Client: What surface does the binder cover on this target, an FHA domain-containing protein from Bradyrhizobium?

The target sequence is: MIKHSTDGLLFFEGREIRIAAYSVSRTHAQIHAEGMGLLPIEFYITFDGFLTVAKSRLVWRWEDDISVIFERWLDIRQRLVIEDRAGFSRTDF

The starting design, a 90-residue minibinder, is: SEEEIKEMLKKILKALEENPEKYDKAVDEYFDKAMNKVDKNSEAYRKLRILKEALKRVGKEAGEMEKEEIEVVILVILYLWNSVIKAANQ

Predicted starting complex, target first:
Amino acid sequence: MIKHSTDGLLFFEGREIRIAAYSVSRTHAQIHAEGMGLLPIEFYITFDGFLTVAKSRLVWRWEDDISVIFERWLDIRQRLVIEDRAGFSRTDF
Amino acid sequence: SEEEIKEMLKKILKALEENPEKYDKAVDEYFDKAMNKVDKNSEAYRKLRILKEALKRVGKEAGEMEKEEIEVVILVILYLWNSVIKAANQ
């Protein structure tokens, strides 16, 4: 079976980075992204347009590749649920 | 901008710690300023109003939320705000 990358967004205060994640599990992932620059030790990752967000910690880095662990998953869908009233969806951004 | 998001987040979180009136005022200041620069009939205006309402709801619900959850939700709303502004300024 050929594994495919999963598109996602890595974000923290003041910055957002489009990422490709390989070997994704509930607890960790290998991530590739060009142009990451300096990263904080902790940041957030979403693979589903902010419906769920993983608080993540940098484990190690080599060039444009990082390994992260997911310390906690936050389901914030209910905090942003105004979709039915206004036709607004987080995926429309 | 990156620096604008950092400043907005800092001010909004500080206001939330102080009291609900200061929180609502901070939200009004940032969102109303942006909404005044956008056509009231535009998709951007509609999205900004929705995000403003969502952020005010966070203030009302903060007592039932964990601190980290509050911070993440606010940060997400601000990034969505920034995305709307960028699209409107194309």
């Amino acid at each position: 079976m050929i594994k495919h990358s999963t598109d996602g967004l890595l974000f923290f205060e003041g910055r957002e980075i489009r990422i490709a994640a390989y070997s994704v599990s509930r607890t960790h992932a290998q991530i590739h992204a060009e142009g990451m620059g300096l990263l904080p030790i902790e940041f957030y990752i979403t693979f589903d347009g902010f419906l769920t967000v993983a608080k993540s910690r940098l484990v190690w880095r080599w060039e444009d590749d990082i390994s992260v662990i997911f310390e906690r998953w936050l389901d914030i869908r209910q905090r942003l649920v105004i979709e039915d009233r206004a036709g607004f969806s987080r995926t429309d951004f | 901008s990156e620096e604008e998001i950092k400043e907005m987040l800092k001010k909004i979180l500080k206001a939330l710690e102080e009291n609900p009136e200061k929180y609502d005022k901070a939200v009004d200041e940032y969102f109303d300023k942006a909404m005044n620069k956008v056509d009231k009939n535009s998709e951007a205006y509609r999205k900004l109003r929705i995000l403003k309402e969502a952020l005010k709801r966070v203030g009302k619900e903060a007592g039932e939320m964990e601190k980290e959850e509050i911070e993440v939700v606010i940060l997400v709303i601000l990034y969505l705000w920034n995305s709307v502004i960028k699209a409107a300024n194309q």

Consultant: It covers a hydrophobic patch of strands and loops, including target F11, Y44, F50, V53 and L74. Target K55, R72 and R79 form a basic rim, while E13 and E16 flank an acidic turn. Binder helix 4 lies across the patch, with helices 1 and 3 at its edges. All structures and outcomes here are computed, and none has been measured.

Client: How does A54K change affinity for the target?

Consultant: It probably leaves it unchanged. In helix 3, alanine only grazes target I82, whereas lysine rests against target L80 and hydrogen-bonds to its backbone. Binder I50 loses touch with target I82, which may cancel the gain. The starting design remains the incumbent, the best so far.

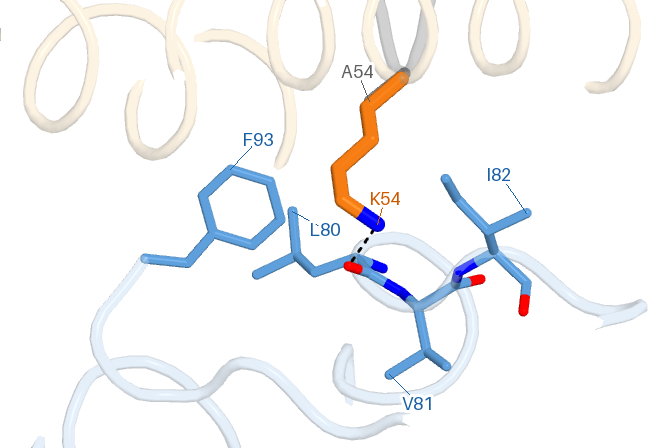
A54K near target L80 and I82, with the old side chain gray, the new one orange and target residues blue. The close-ups each come from a single predicted structure, whose polar contacts are dashed; the discussion ignores those that don't recur across predictions.

Client: What is the expected binding outcome of R57K?

Consultant: Probably unchanged binding. This helix 3 residue trades a hydrogen bond to the target R79 backbone for one to Q78, while binder Y79 rearranges its contacts. Either long, basic side chain seems able to reach a backbone carbonyl. The incumbent stays.

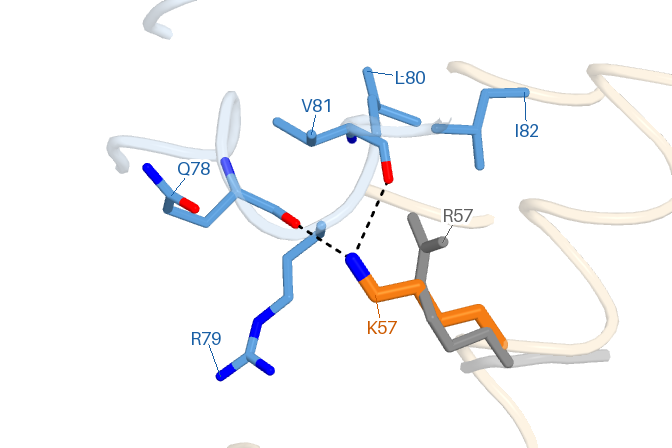
R57K beside target Q78 and R79.

Client: Is the R57F variant likely to gain or lose affinity?

Consultant: Likely to lose it. Phenylalanine cannot donate arginine's hydrogen bond and finds no lasting contact, and binder E61 loses its salt bridge to target R79. Position 57 appears to need a donor, so the mutation is dropped.

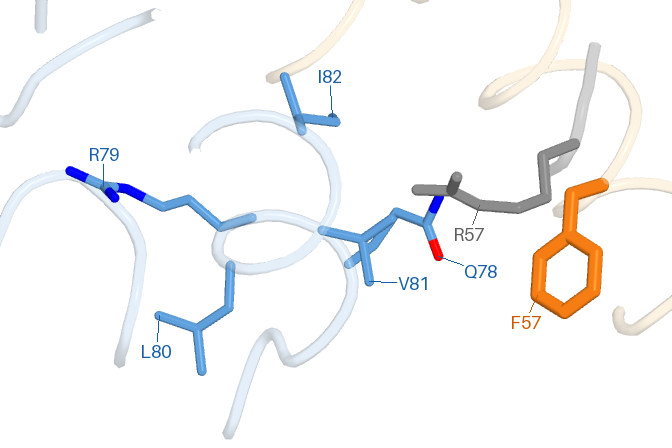
R57F with target Q78, R79 and L80.

Client: How does E69D+L75F+S83T change affinity?

Consultant: It probably lowers it. All three sit in helix 4. D69 bridges to target R72 instead of R79, F75 adds target E13 to leucine's contacts with F11 and F12, and T83 loses serine's faint touch on target F93. The binder shifts, giving up target F88 and the bridge from its own E66 to target R72. No single mutation can be blamed, and none is kept.

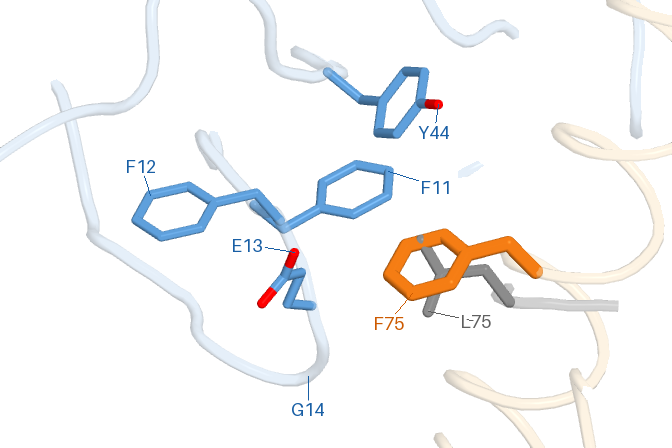
L75F beside target F11, F12 and E13.

Client: What binding outcome is expected for E61M?

Consultant: Probably diminished binding. The helix 3 glutamate forms a salt bridge with target R79, which neutral methionine merely brushes. Binder L75 also leaves target F12. The lost charge pair is the likely cost, so E61 stays.

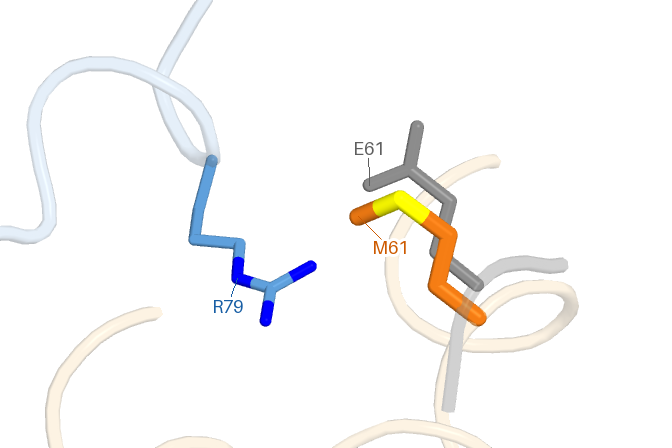
E61M next to target R79.

Client: Assess whether R57E+E66S+V73L is likely to gain or lose affinity.

Consultant: Likely to lose a great deal. The variant has no reliable predicted placement, so its new contacts are unknown. It removes the donor to the target R79 backbone and a loop acid paired with target R72, and enlarges a helix 4 valine lying against target I76 and R79. Any of these could contribute, and the set is discarded.

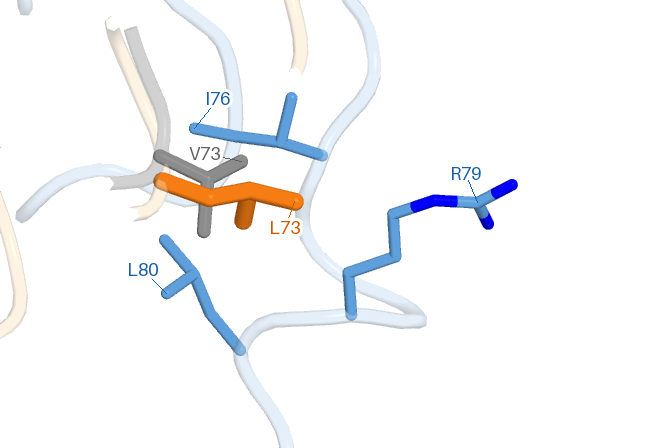
V73L with target I76, R79 and L80.

Client: What does E2D+E66Y+E69V do to affinity?

Consultant: It probably lowers it. D2 in helix 1 still meets target G14. However, Y66 loses the bridge to target R72, and V69 exchanges the bridge to target R79 for glancing contact with L74 and I76. Taking acids away from the basic rim is a plausible cause, though the mutations are not separated. The incumbent stands.

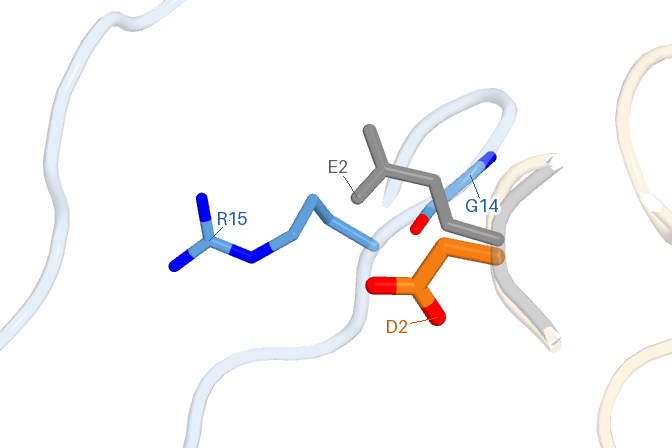
E2D near target G14 and R15.

Client: What is the expected binding outcome of Y79F?

Consultant: Probably unchanged binding. The helix 4 tyrosine lies against target F11 and G14 through E16, hydrogen-bonding to the backbone of F12, G14 and R15. Phenylalanine retains only the F11 contact. Those bonds may earn little beyond the cost of pulling a hydroxyl out of water. The mutation is not adopted.

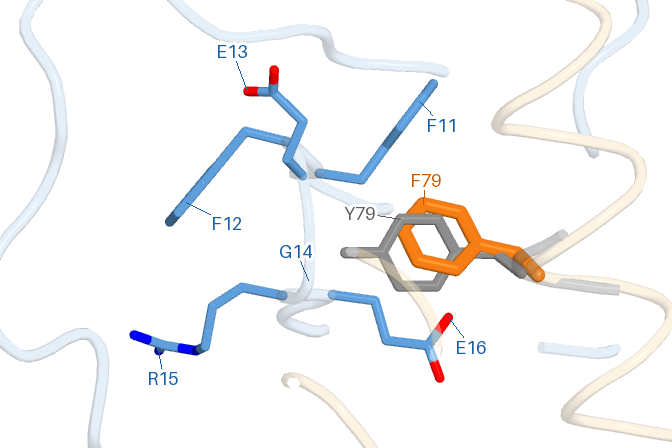
Y79F beside target F11 through E16.

Client: Is R57K+V73T+S83R likely to gain or lose affinity?

Consultant: Likely to gain it. K57 now bonds to the backbone of target Q78 and V81 instead of R79, and T73 keeps contact with target R79 but leaves I76. Where serine hardly reached the target, R83 forms a salt bridge with E16 and leans on F50. Helix 3 lets go of target F88. The new charge pair is an attractive explanation, since R57K alone made little difference, but it is not isolated. This becomes the incumbent.

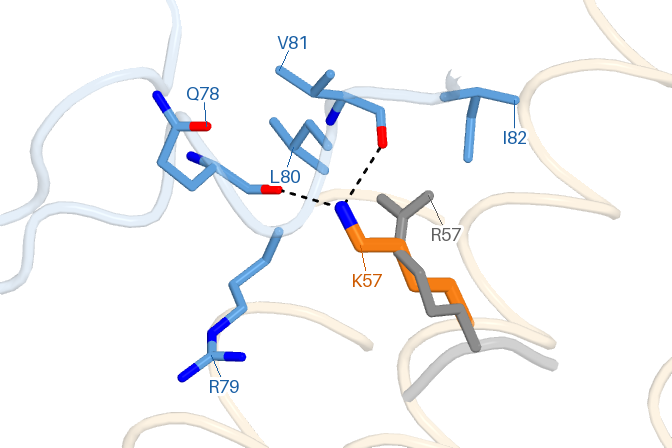
R57K with target Q78, R79 and V81.

Client: How does L9V change affinity from there?

Consultant: It probably lowers it. Leucine in binder helix 1 rests against target E13, which the shorter valine scarcely reaches. Binder R83 also loses target F50. Side-chain reach seems to matter here, and leucine stays.

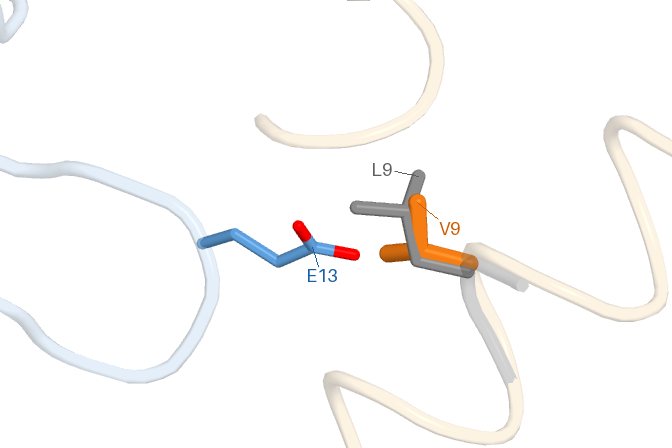
L9V next to target E13.

Client: What binding outcome is expected for I5R+E68L+V76F?

Consultant: Probably greatly diminished binding, with no dependable bound arrangement predicted. I5 in helix 1 had no stable target contact. In helix 4, E68 bridged to target K55 and R72 and hydrogen-bonded to Y44, while V76 nestled among target F11, F50 and I76. Leucine cannot make those polar bonds and phenylalanine may crowd the patch, but their shares are unknown. None is carried forward.

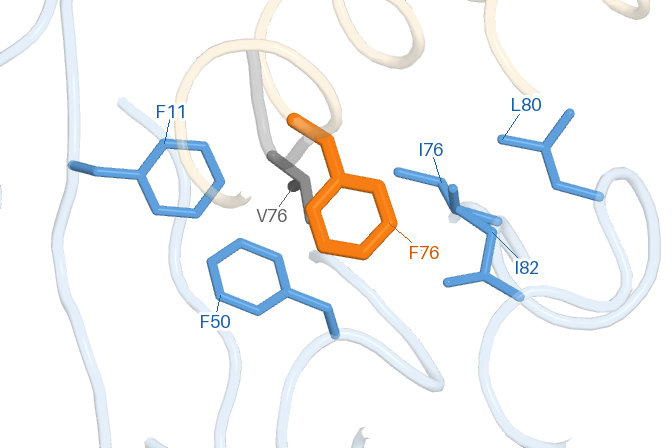
V76F among target F11, F50 and I76.

Client: Assess whether K47V+L75E+R83E is likely to gain or lose affinity.

Consultant: Likely to lose it heavily. V47 in helix 3 still meets target F93. E75 stays against target F11 and F12 and adds backbone bonds to E13 and G14, but puts a charge beside aromatic rings. E83 replaces the bridge to target E16 with a like-charge encounter. Adding acids near an acidic turn probably hurts, though neither is tried alone. The incumbent holds.

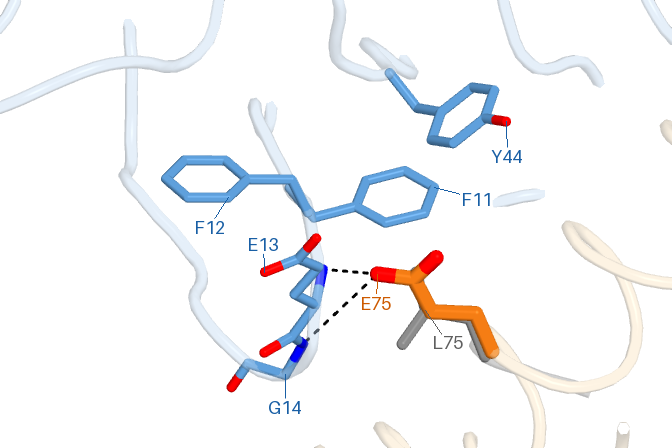
L75E beside target F11 through G14.

Client: How does Y79F change affinity on the present incumbent?

Consultant: It probably raises it. The backbone hydrogen bonds disappear again, but this time the ring keeps target F11, R15 and E16 and adds G14. Perhaps binder R83, one helical turn away, helps seat it. A mutation's effect can depend on its neighbours, and this variant becomes the incumbent.

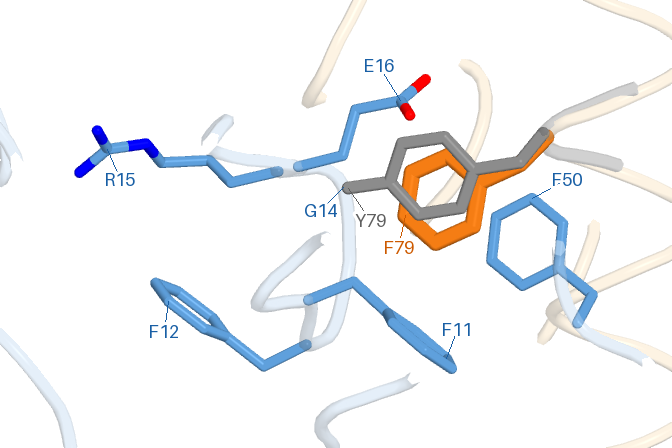
Y79F with target F11, G14, R15 and E16.

Client: What is the expected binding outcome of V72Y?

Consultant: Probably much diminished binding. The helix 4 valine fits against target Y44, V53 and L74. Tyrosine keeps Y44 and L74 but leaves V53 and extends toward target K55 and R72, while contacts shift along helices 1 and 3. The ring is probably too bulky for this site, so valine stays.

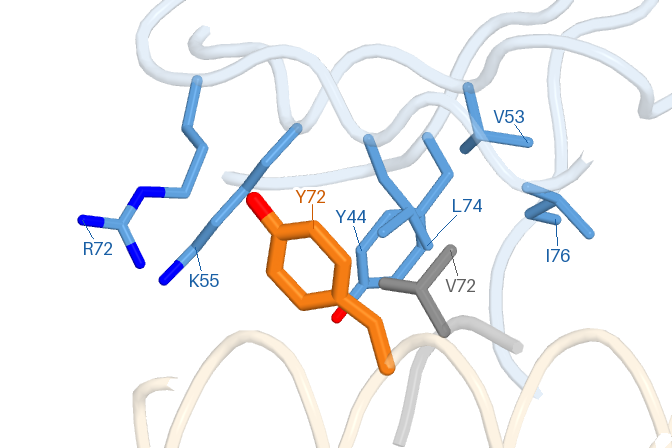
V72Y among target Y44, V53, K55, R72 and L74.

Client: Is L80K likely to gain or lose affinity?

Consultant: Likely to gain it. Leucine in binder helix 4 touches target F50, whereas lysine lies along target T91 and hydrogen-bonds to the backbone of T91 and F93. Binder L51 gains target T91 and binder K6 bridges to target E13, although binder T73 leaves target R79. Securing the target's tail may explain the gain. This is the new incumbent.

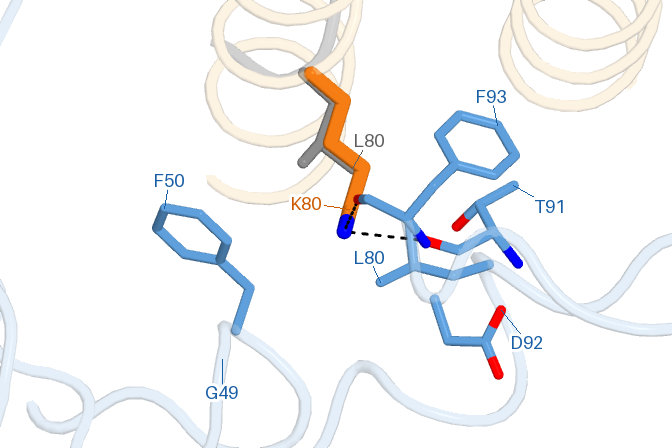
L80K with target F50, T91 and F93.

Client: How does L51H change affinity?

Consultant: It probably lowers it. The helix 3 leucine contacts target T91 and F93, but histidine keeps only F93. Binder K80 moves from resting on T91 to F93, and binder K47 and V84 both lose F93. The polar ring seems to unsettle the packing around the tail, so it is not kept.

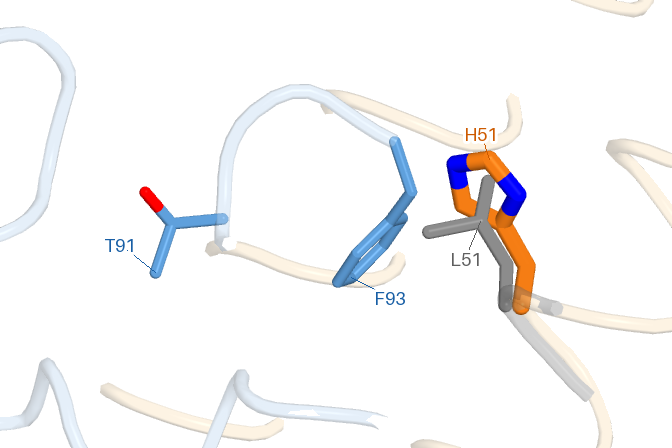
L51H beside target T91 and F93.

Client: Which design comes out best overall?

Consultant: The one carrying R57K+V73T+Y79F+L80K+S83R. It is predicted to bind far better than the starting design, with a confidently modelled interface.

Its sequence is: SEEEIKEMLKKILKALEENPEKYDKAVDEYFDKAMNKVDKNSEAYRKLRILKEALKKVGKEAGEMEKEEIEVTILVILFKWNRVIKAANQ

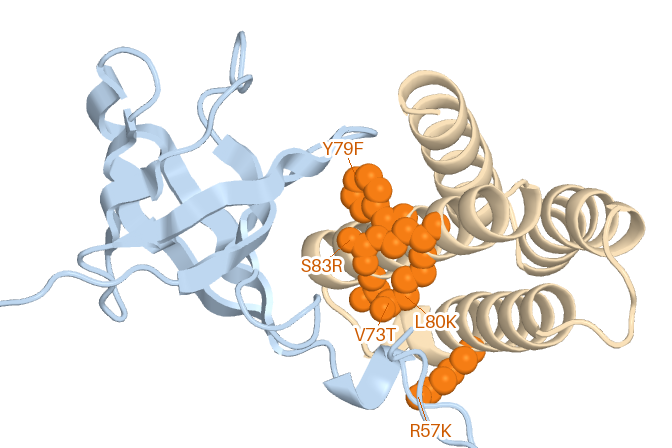
The whole final complex, with the target pale blue, the binder pale orange and side chains that differ from the start as orange spheres.

Client: What does this target want from a binder?

Consultant: The predictions favor a compact hydrophobic face on helix 4, with binder V72 against target Y44, V53 and L74, and binder L75 and V76 around target F11. Phenylalanine suits binder position 79 once R57K+V73T+S83R is present.

Around that core, they favor acids at binder 61, 66, 68 and 69 facing target K55, R72 and R79, and arginine at binder 83 facing target E16. Long donors at binder 57 and 80 reach exposed target backbone, while leucine suits binder 9 and 51.

They argue against a large ring at binder 72, phenylalanine at 57, histidine at 51, valine at 9 and loss of the acid at 61. Removing the other rim acids, enlarging binder 76 or adding acids near target E13 and E16 also looks unfavorable, though that evidence comes only from combined mutations.